Biochemist: That phenylalanine on the target's edge strand, ringed by binder side chains, catches the eye. The target is sphingolipid C4-hydroxylase sur2 from Mucoraceae, possibly just one domain, and the design is a 65-residue minibinder.

Target sequence: MEDTVKQDLGALIKKYDEFIALKLKPSLKKELDERDLIFNSISEYQKLNTQIETIQDNKLGELKTMVDLGSQFFVQAHVPDTKYIYVNVGFGFHVQFTLDEAKKFIEKKVIHLQGLADKHTAEADKIRAHIKMALEAISEIIVNQQ

Starting binder: MSEKEKVEENFEYFKKGLIEAAEKLENKKPPFVVFVPREGLKEAIEFLKEKFPDEEVIEELELAL

Predicted structure:
């Protein structure tokens, strides 16, 4: 009887541990990885906004920039007219904007992306609460065996 | 080639790119690159709404309007 109870409690602890390791932690990692991709996108849009402001503040009608072609290789590109740029607005669609239109779009896009990131944070927080509850259940089992 | 003929040719290339993009979105095959002229954005959204009426792609494209 006492050995059977210890085996049953050990099996229950193992079930909690497996649930945490095989379901909860991978789900948490997925949510955080997806949020990190969104943070990277926000950072890239903010860098673009800074570049647009530099063009506007310095009244650059044209510009020269270095383009990374990969393989430790850069080339100088000459942009003869800065009236329009193409901006990736999502899903690979690159829309033509004036510089002012692009800044307005970036503002809206960052707000939208932050909202998506907040949803991932909320989901991650729910998963963390489930992990905490499972760990407390294990701890209660262990303490009650003493 | 006249300016009118260049505009018509560029529009046909844009339409072909948009059709290909819709097929890739339907089959979940990112990434792709489509360049959308400013004046073509509303038409692109209307076209994609026929295939993806309530998808996230439409909401994000509408931010550009």

Structural biologist: That is target Phe93. Every structure here is modeled, and every verdict on binding is a prediction drawn from those models. Binder Val34 and Val36 form backbone hydrogen bonds with target Gly92, His94 and Gln96, while the binder's third helix lies against a target helix bearing Phe105, Lys108, Lys109 and His112. The best design so far is our template, and all swaps are in the binder.

Biochemist: Would Phe32→Met, Glu39→Val, Glu60→Pro and Leu65→Phe be worth keeping?

Structural biologist: No, predicted binding declines, and the mutant has no reliable placement. In the template, Phe32 covers target Phe91, Gly92 and Phe93, and Glu60 forms a salt bridge with target Lys109. Proline removes that charge and may distort the third helix, though no swap is isolated.

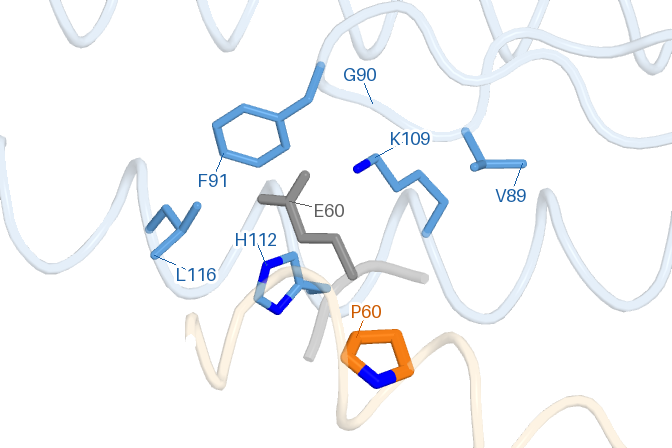
Glu60→Pro overlaid on the earlier pose near target Phe91, Lys109 and His112, with the old side chain gray, the new orange and the target blue. Each close-up shows one of several predicted models, with close polar atoms joined by dashes; some don't hold up in repeat predictions, and the text doesn't count them.

Biochemist: Do Phe32→Leu, Val34→Ala and Glu56→Ala strengthen or weaken the modeled complex?

Structural biologist: They weaken it, leaving the pose uncertain. All three shrink side chains that touch target Phe91 or Phe93, plausibly leaving those rings less buried.

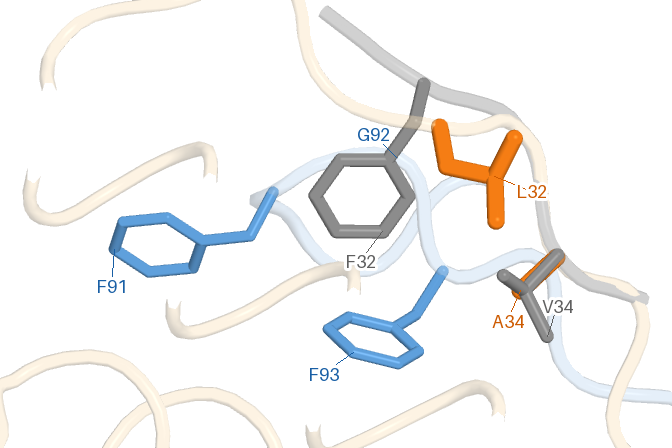
Val34→Ala and Phe32→Leu beside target Phe91, Gly92 and Phe93.

Biochemist: Does Glu60→Asp hold the target more tightly?

Structural biologist: Yes, in the prediction, so it becomes the template. Aspartate keeps the salt bridge to target Lys109 and touches Val89 in place of Phe91 and His112. The shorter acid may simply fit this spot better.

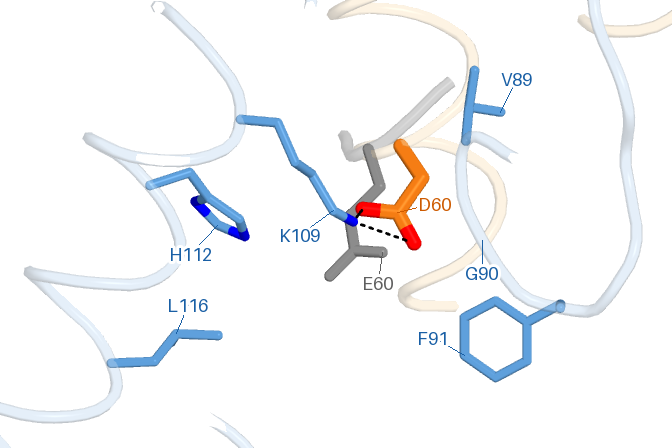
Glu60→Asp near target Val89, Phe91, Lys109 and His112.

Biochemist: Are Asn10→Ala, Phe35→Ile and Leu63→Lys predicted to strengthen or weaken binding?

Structural biologist: To weaken it greatly. Position 10 has no stable target contact, and Ile35 still meets target Tyr86 and His94. But where Leu63 lies against target Phe105, Lys109 and His112, lysine reaches only Lys108. A positive charge among lysines is my main suspect, although binder Leu25 and Phe32 also lose Phe93.

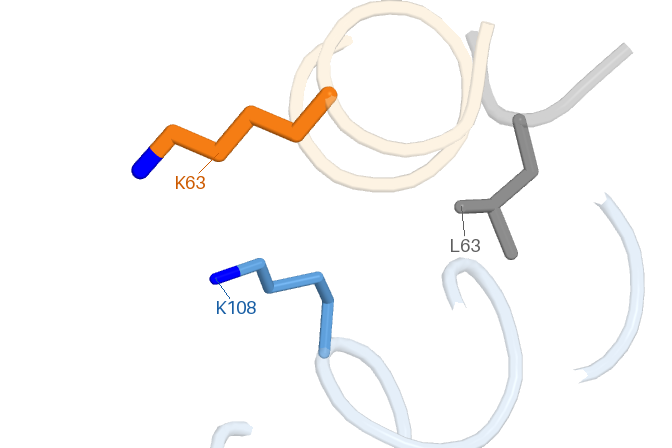
Leu63→Lys beside target Lys108, with the old binder overlaid on the new pose.

Biochemist: Does Leu61→Tyr show enhanced affinity over the template?

Structural biologist: No, predicted affinity is greatly diminished, with no trustworthy pose. Leu61, on the third helix, rests against target Phe93. Tyrosine's ring and hydroxyl probably suit that greasy space poorly.

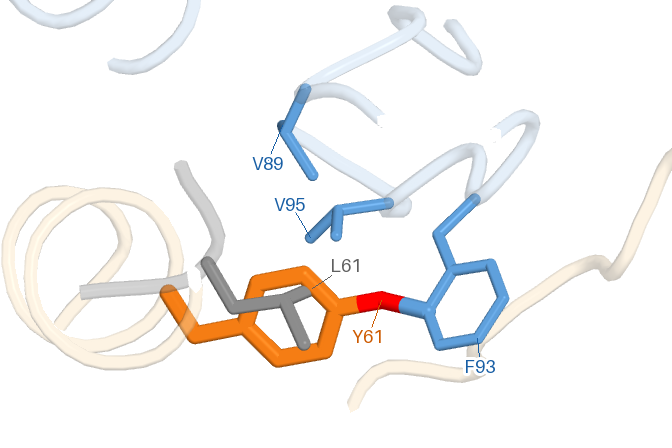
Leu61→Tyr near target Val89, Phe93 and Val95.

Biochemist: Should we adopt Val34→Leu, Phe35→Tyr and Glu59→Asp?

Structural biologist: Yes, predicted binding improves, and all three carry forward. Leu34 preserves the strand pairing and the contact with target Phe93, Tyr35 stays on Tyr86 and His94, and Asp59 gives up a marginal touch on His112. Leucine might fill the space beside Phe93 better, but the credit cannot be divided.

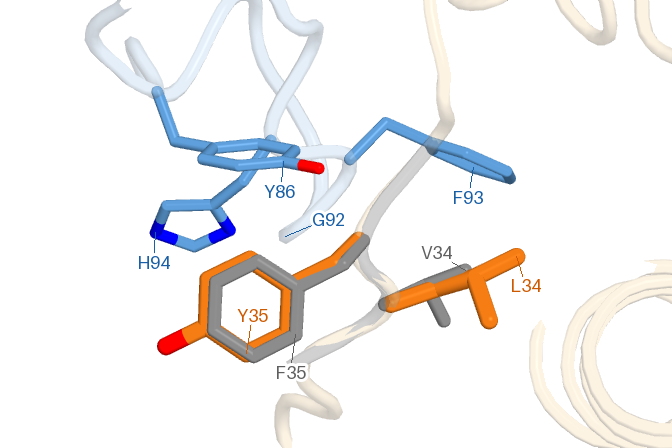
Val34→Leu and Phe35→Tyr with target Tyr86, Gly92, Phe93 and His94.

Biochemist: Do Arg38→Gly and Leu63→Ala make the modeled complex stronger or weaker?

Structural biologist: Much weaker, and the binder finds no dependable position. Arg38, on the second helix, leans on target Gln96 and Phe97 and pairs with Glu101. Glycine can offer neither that surface nor the charge, and alanine is probably too short to replace Leu63 against the target helix.

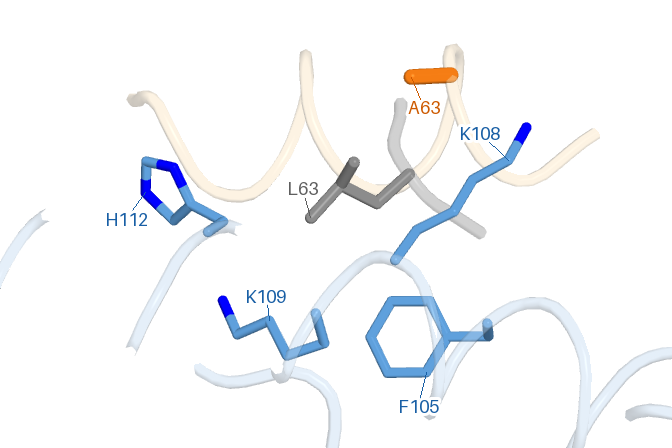
Leu63→Ala facing target Phe105, Lys108, Lys109 and His112.

Biochemist: Is the grip tighter with Leu34→Ala and Asp60→Glu?

Structural biologist: No, the predicted grip loosens sharply. Ala34 retains its backbone hydrogen bonds and touches target Phe93, but binder Leu25 leaves that ring and Phe32 leaves Phe91 and Gly92. Glu60 trades the Lys109 salt bridge for a hydrogen bond to His112. Intact strand pairing appears insufficient by itself.

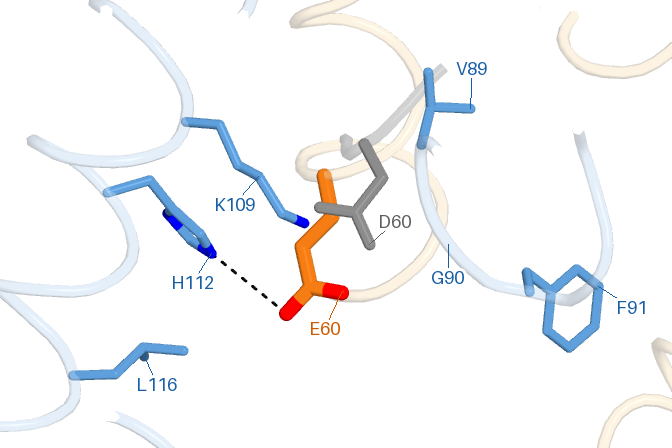
Asp60→Glu near target Phe91, Lys109 and His112.

Biochemist: Which way is binding predicted to move with Leu34→Ala, Tyr35→Ile, Arg38→Lys and Leu63→Glu?

Structural biologist: Far down, with no credible pose to inspect. Glutamate might seem suited to target Lys108 and Lys109, but it replaces a leucine that covers Phe105. With the strand's side chains also reduced and Arg38 replaced, the cause stays open.

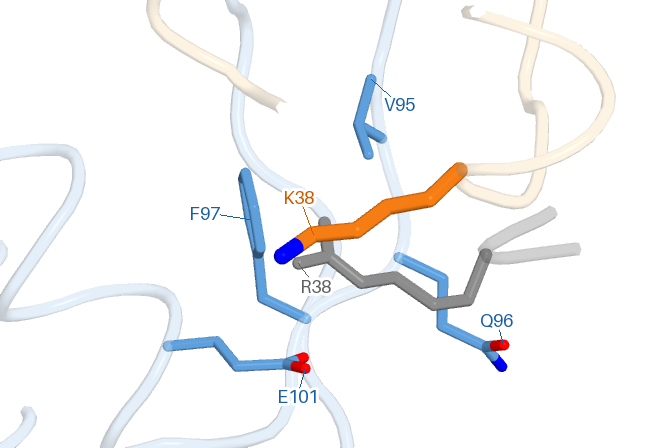
Arg38→Lys near target Gln96, Phe97 and Glu101.

Biochemist: Does Leu48→Phe enhance affinity?

Structural biologist: No, computed affinity is diminished. Both side chains reach target Phe93 from the second helix, and binder Asp60 even regains a contact with Val89. The contacts don't explain this loss.

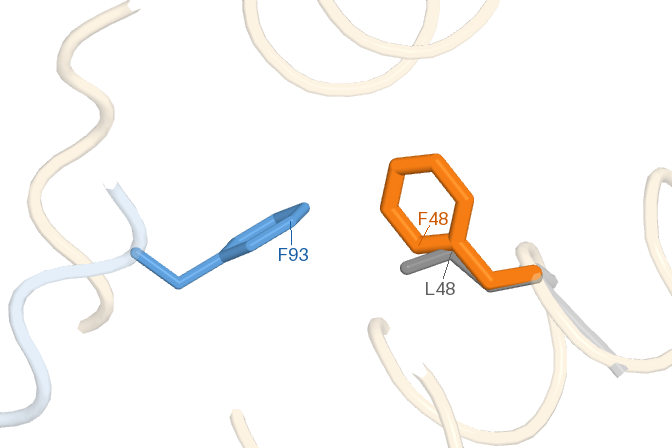
Leu48→Phe beside target Phe93.

Biochemist: Is Glu39→Trp worth keeping?

Structural biologist: Not especially; predicted binding barely changes, so the template stands. Glu39, on the second helix, only grazes target Gln96, and tryptophan makes no lasting contact. A large ring probably adds little unless it meets the target.

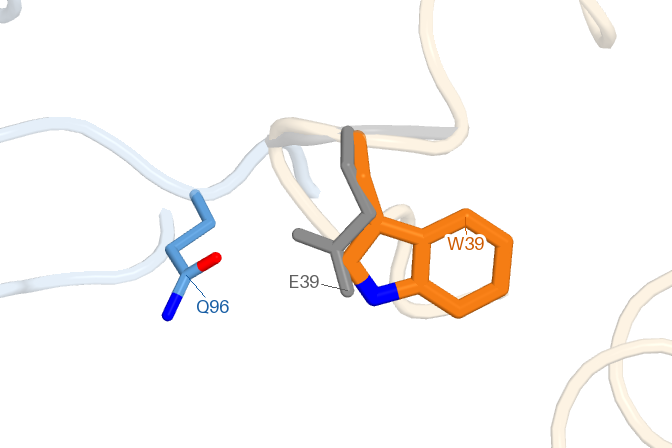
Glu39→Trp near target Gln96.

Biochemist: Do Tyr35→Ile and Arg38→Lys strengthen or weaken the predicted complex?

Structural biologist: They weaken it. Ile35 still touches target Tyr86 and His94. Lys38 keeps the Glu101 salt bridge and the Gln96 hydrogen bond, but exchanges Phe97 for Tyr84. Flat aromatic and guanidinium groups may cover these surfaces better, though either swap could be responsible.

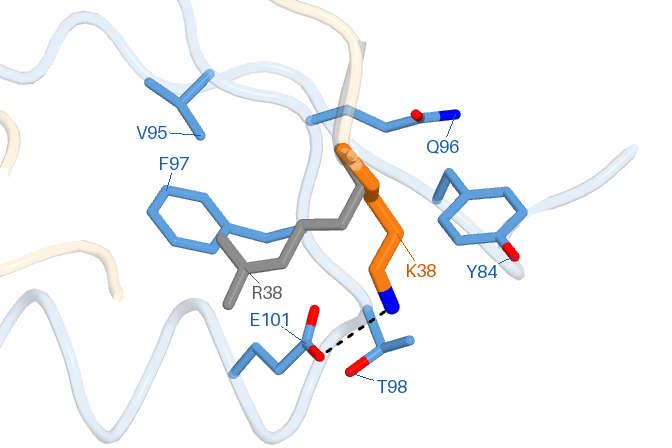
Arg38→Lys with target Tyr84, Gln96, Phe97 and Glu101.

Biochemist: Does a mutant with Leu25→Ile, Tyr35→Pro and Ala64→Trp hold on more tightly?

Structural biologist: No, its modeled hold is far looser. Trp64 reaches beyond alanine's site at target Phe97 and Phe105 to Tyr45, Val87, Val89 and Lys109. Yet Ile25 loses Phe93, and Pro35 loses His94. Proline also tends to disrupt strands, so the added contacts may not repay the damage, or the tryptophan may itself crowd the interface.

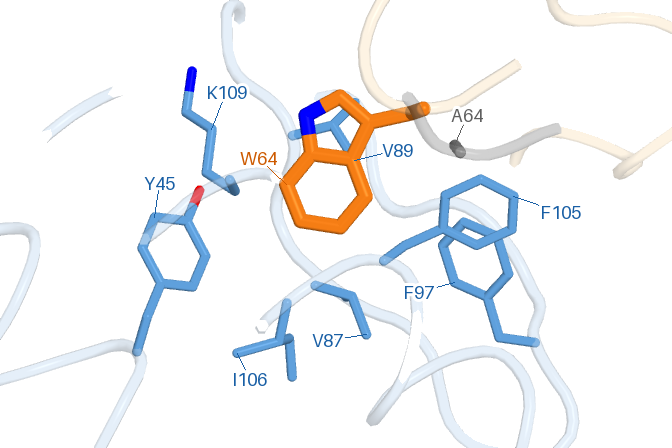
Ala64→Trp among target Tyr45, Val87, Val89, Phe97, Phe105 and Lys109.

Biochemist: Are Glu26→Lys, Leu48→Phe, Glu55→Lys and Leu63→Met expected to strengthen or weaken binding?

Structural biologist: To strengthen it, and all four enter the template. Neither new lysine settles against the target, and Phe48 stays on target Phe93. Flexible, nonpolar Met63 keeps leucine's partners and adds a backbone hydrogen bond with Lys108. Since Phe48 alone fares worse, the other swaps or their combination presumably matter.

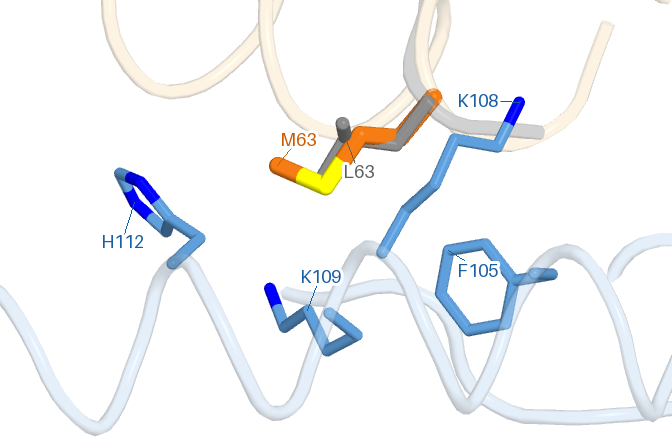
Leu63→Met against target Phe105, Lys108, Lys109 and His112.

Biochemist: Does Tyr35→Phe improve on the template's affinity?

Structural biologist: No, predicted affinity is comparable, and tyrosine stays. Either ring lies against target Tyr86 and His94, suggesting that the hydroxyl contributes little.

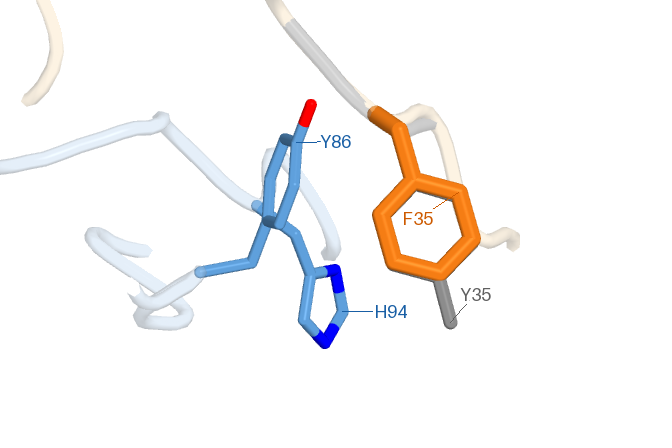
Tyr35→Phe beside target Tyr86 and His94.

Biochemist: Would Glu39→Trp with Met63→Leu be worth adopting?

Structural biologist: Yes, predicted binding improves, making this the template. Trp39 again has no persistent target contact. Leu63 covers target Phe105, Lys109 and His112 and retains the hydrogen bond with Lys108. Tryptophan's earlier neutrality points toward leucine, but the template has since changed, and the contacts show no clear reason for the gain.

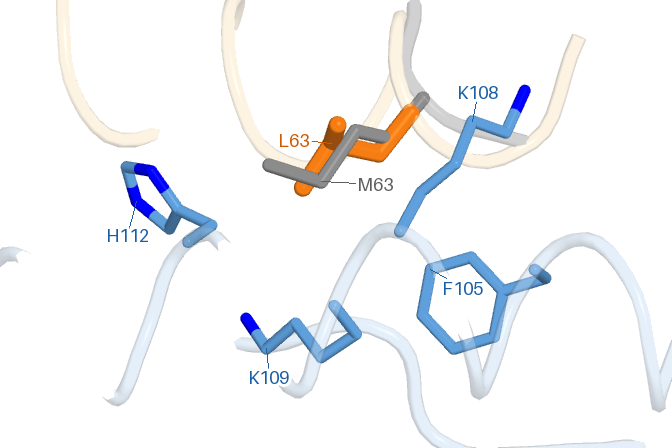
Met63→Leu against target Phe105, Lys108, Lys109 and His112.

Biochemist: Do Ala21→Ile, Leu25→Phe and Leu63→Ile strengthen or weaken the modeled complex?

Structural biologist: They weaken it severely, and no convincing pose emerges. Ala21 and Leu25 face target Phe93 from the first helix, so enlarging both may overfill that space. Isoleucine also branches closer to the backbone than leucine, which could alter the fit against the target helix.

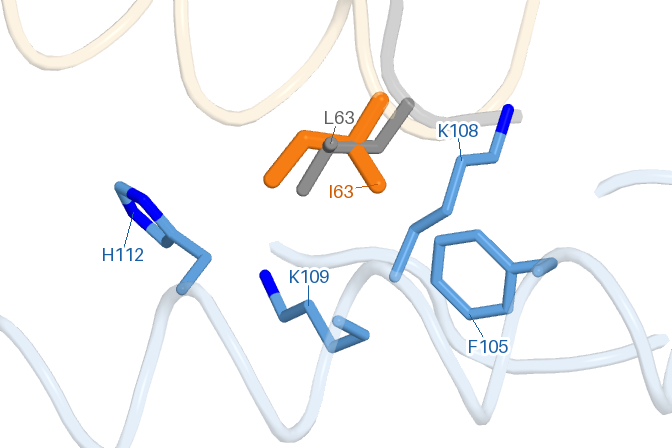
Leu63→Ile facing target Phe105, Lys108, Lys109 and His112.

Biochemist: Which design comes out best?

Structural biologist: The template carrying Glu26→Lys, Val34→Leu, Phe35→Tyr, Glu39→Trp, Leu48→Phe, Glu55→Lys, Glu59→Asp and Glu60→Asp, with leucine restored at 63. It is predicted to bind far better than the start, with a confidently modeled interface.

Final binder: MSEKEKVEENFEYFKKGLIEAAEKLKNKKPPFVLYVPRWGLKEAIEFFKEKFPDKEVIDDLELAL

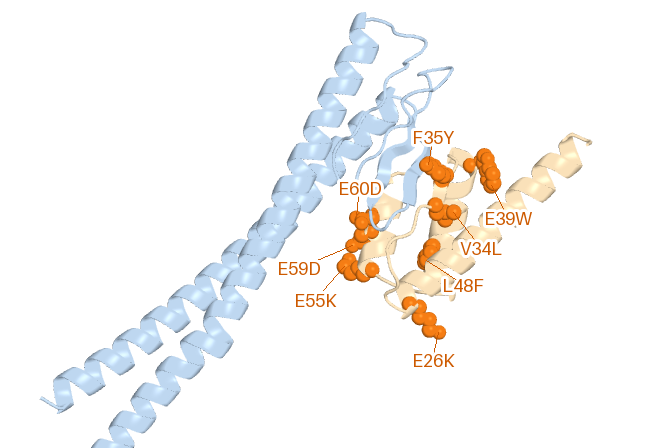
The final complex, with the target pale blue, the binder pale orange and side chains that differ from the start as orange spheres.

Biochemist: So what does this target want from a binder?

Structural biologist: The predictions favor a strand paired with target Gly92, His94 and Gln96 through binder positions 34 and 36, and a snug nonpolar shell around target Phe91 and Phe93, built from Ala21, Leu25, Phe32, Leu34, Phe48, Val57 and Leu61. They favor an aromatic ring at 35 against target Tyr86 and His94, arginine at 38 for Phe97 and Glu101, aspartate at 60 for Lys109, and leucine or methionine at 63 against the target helix, beside a small Ala64.

They argue against tyrosine at 61 and, less certainly because those swaps come in groups, against alanine at 34, charge or a short side chain at 63, extra bulk at 21 and 25, and proline in the pairing strand or third helix.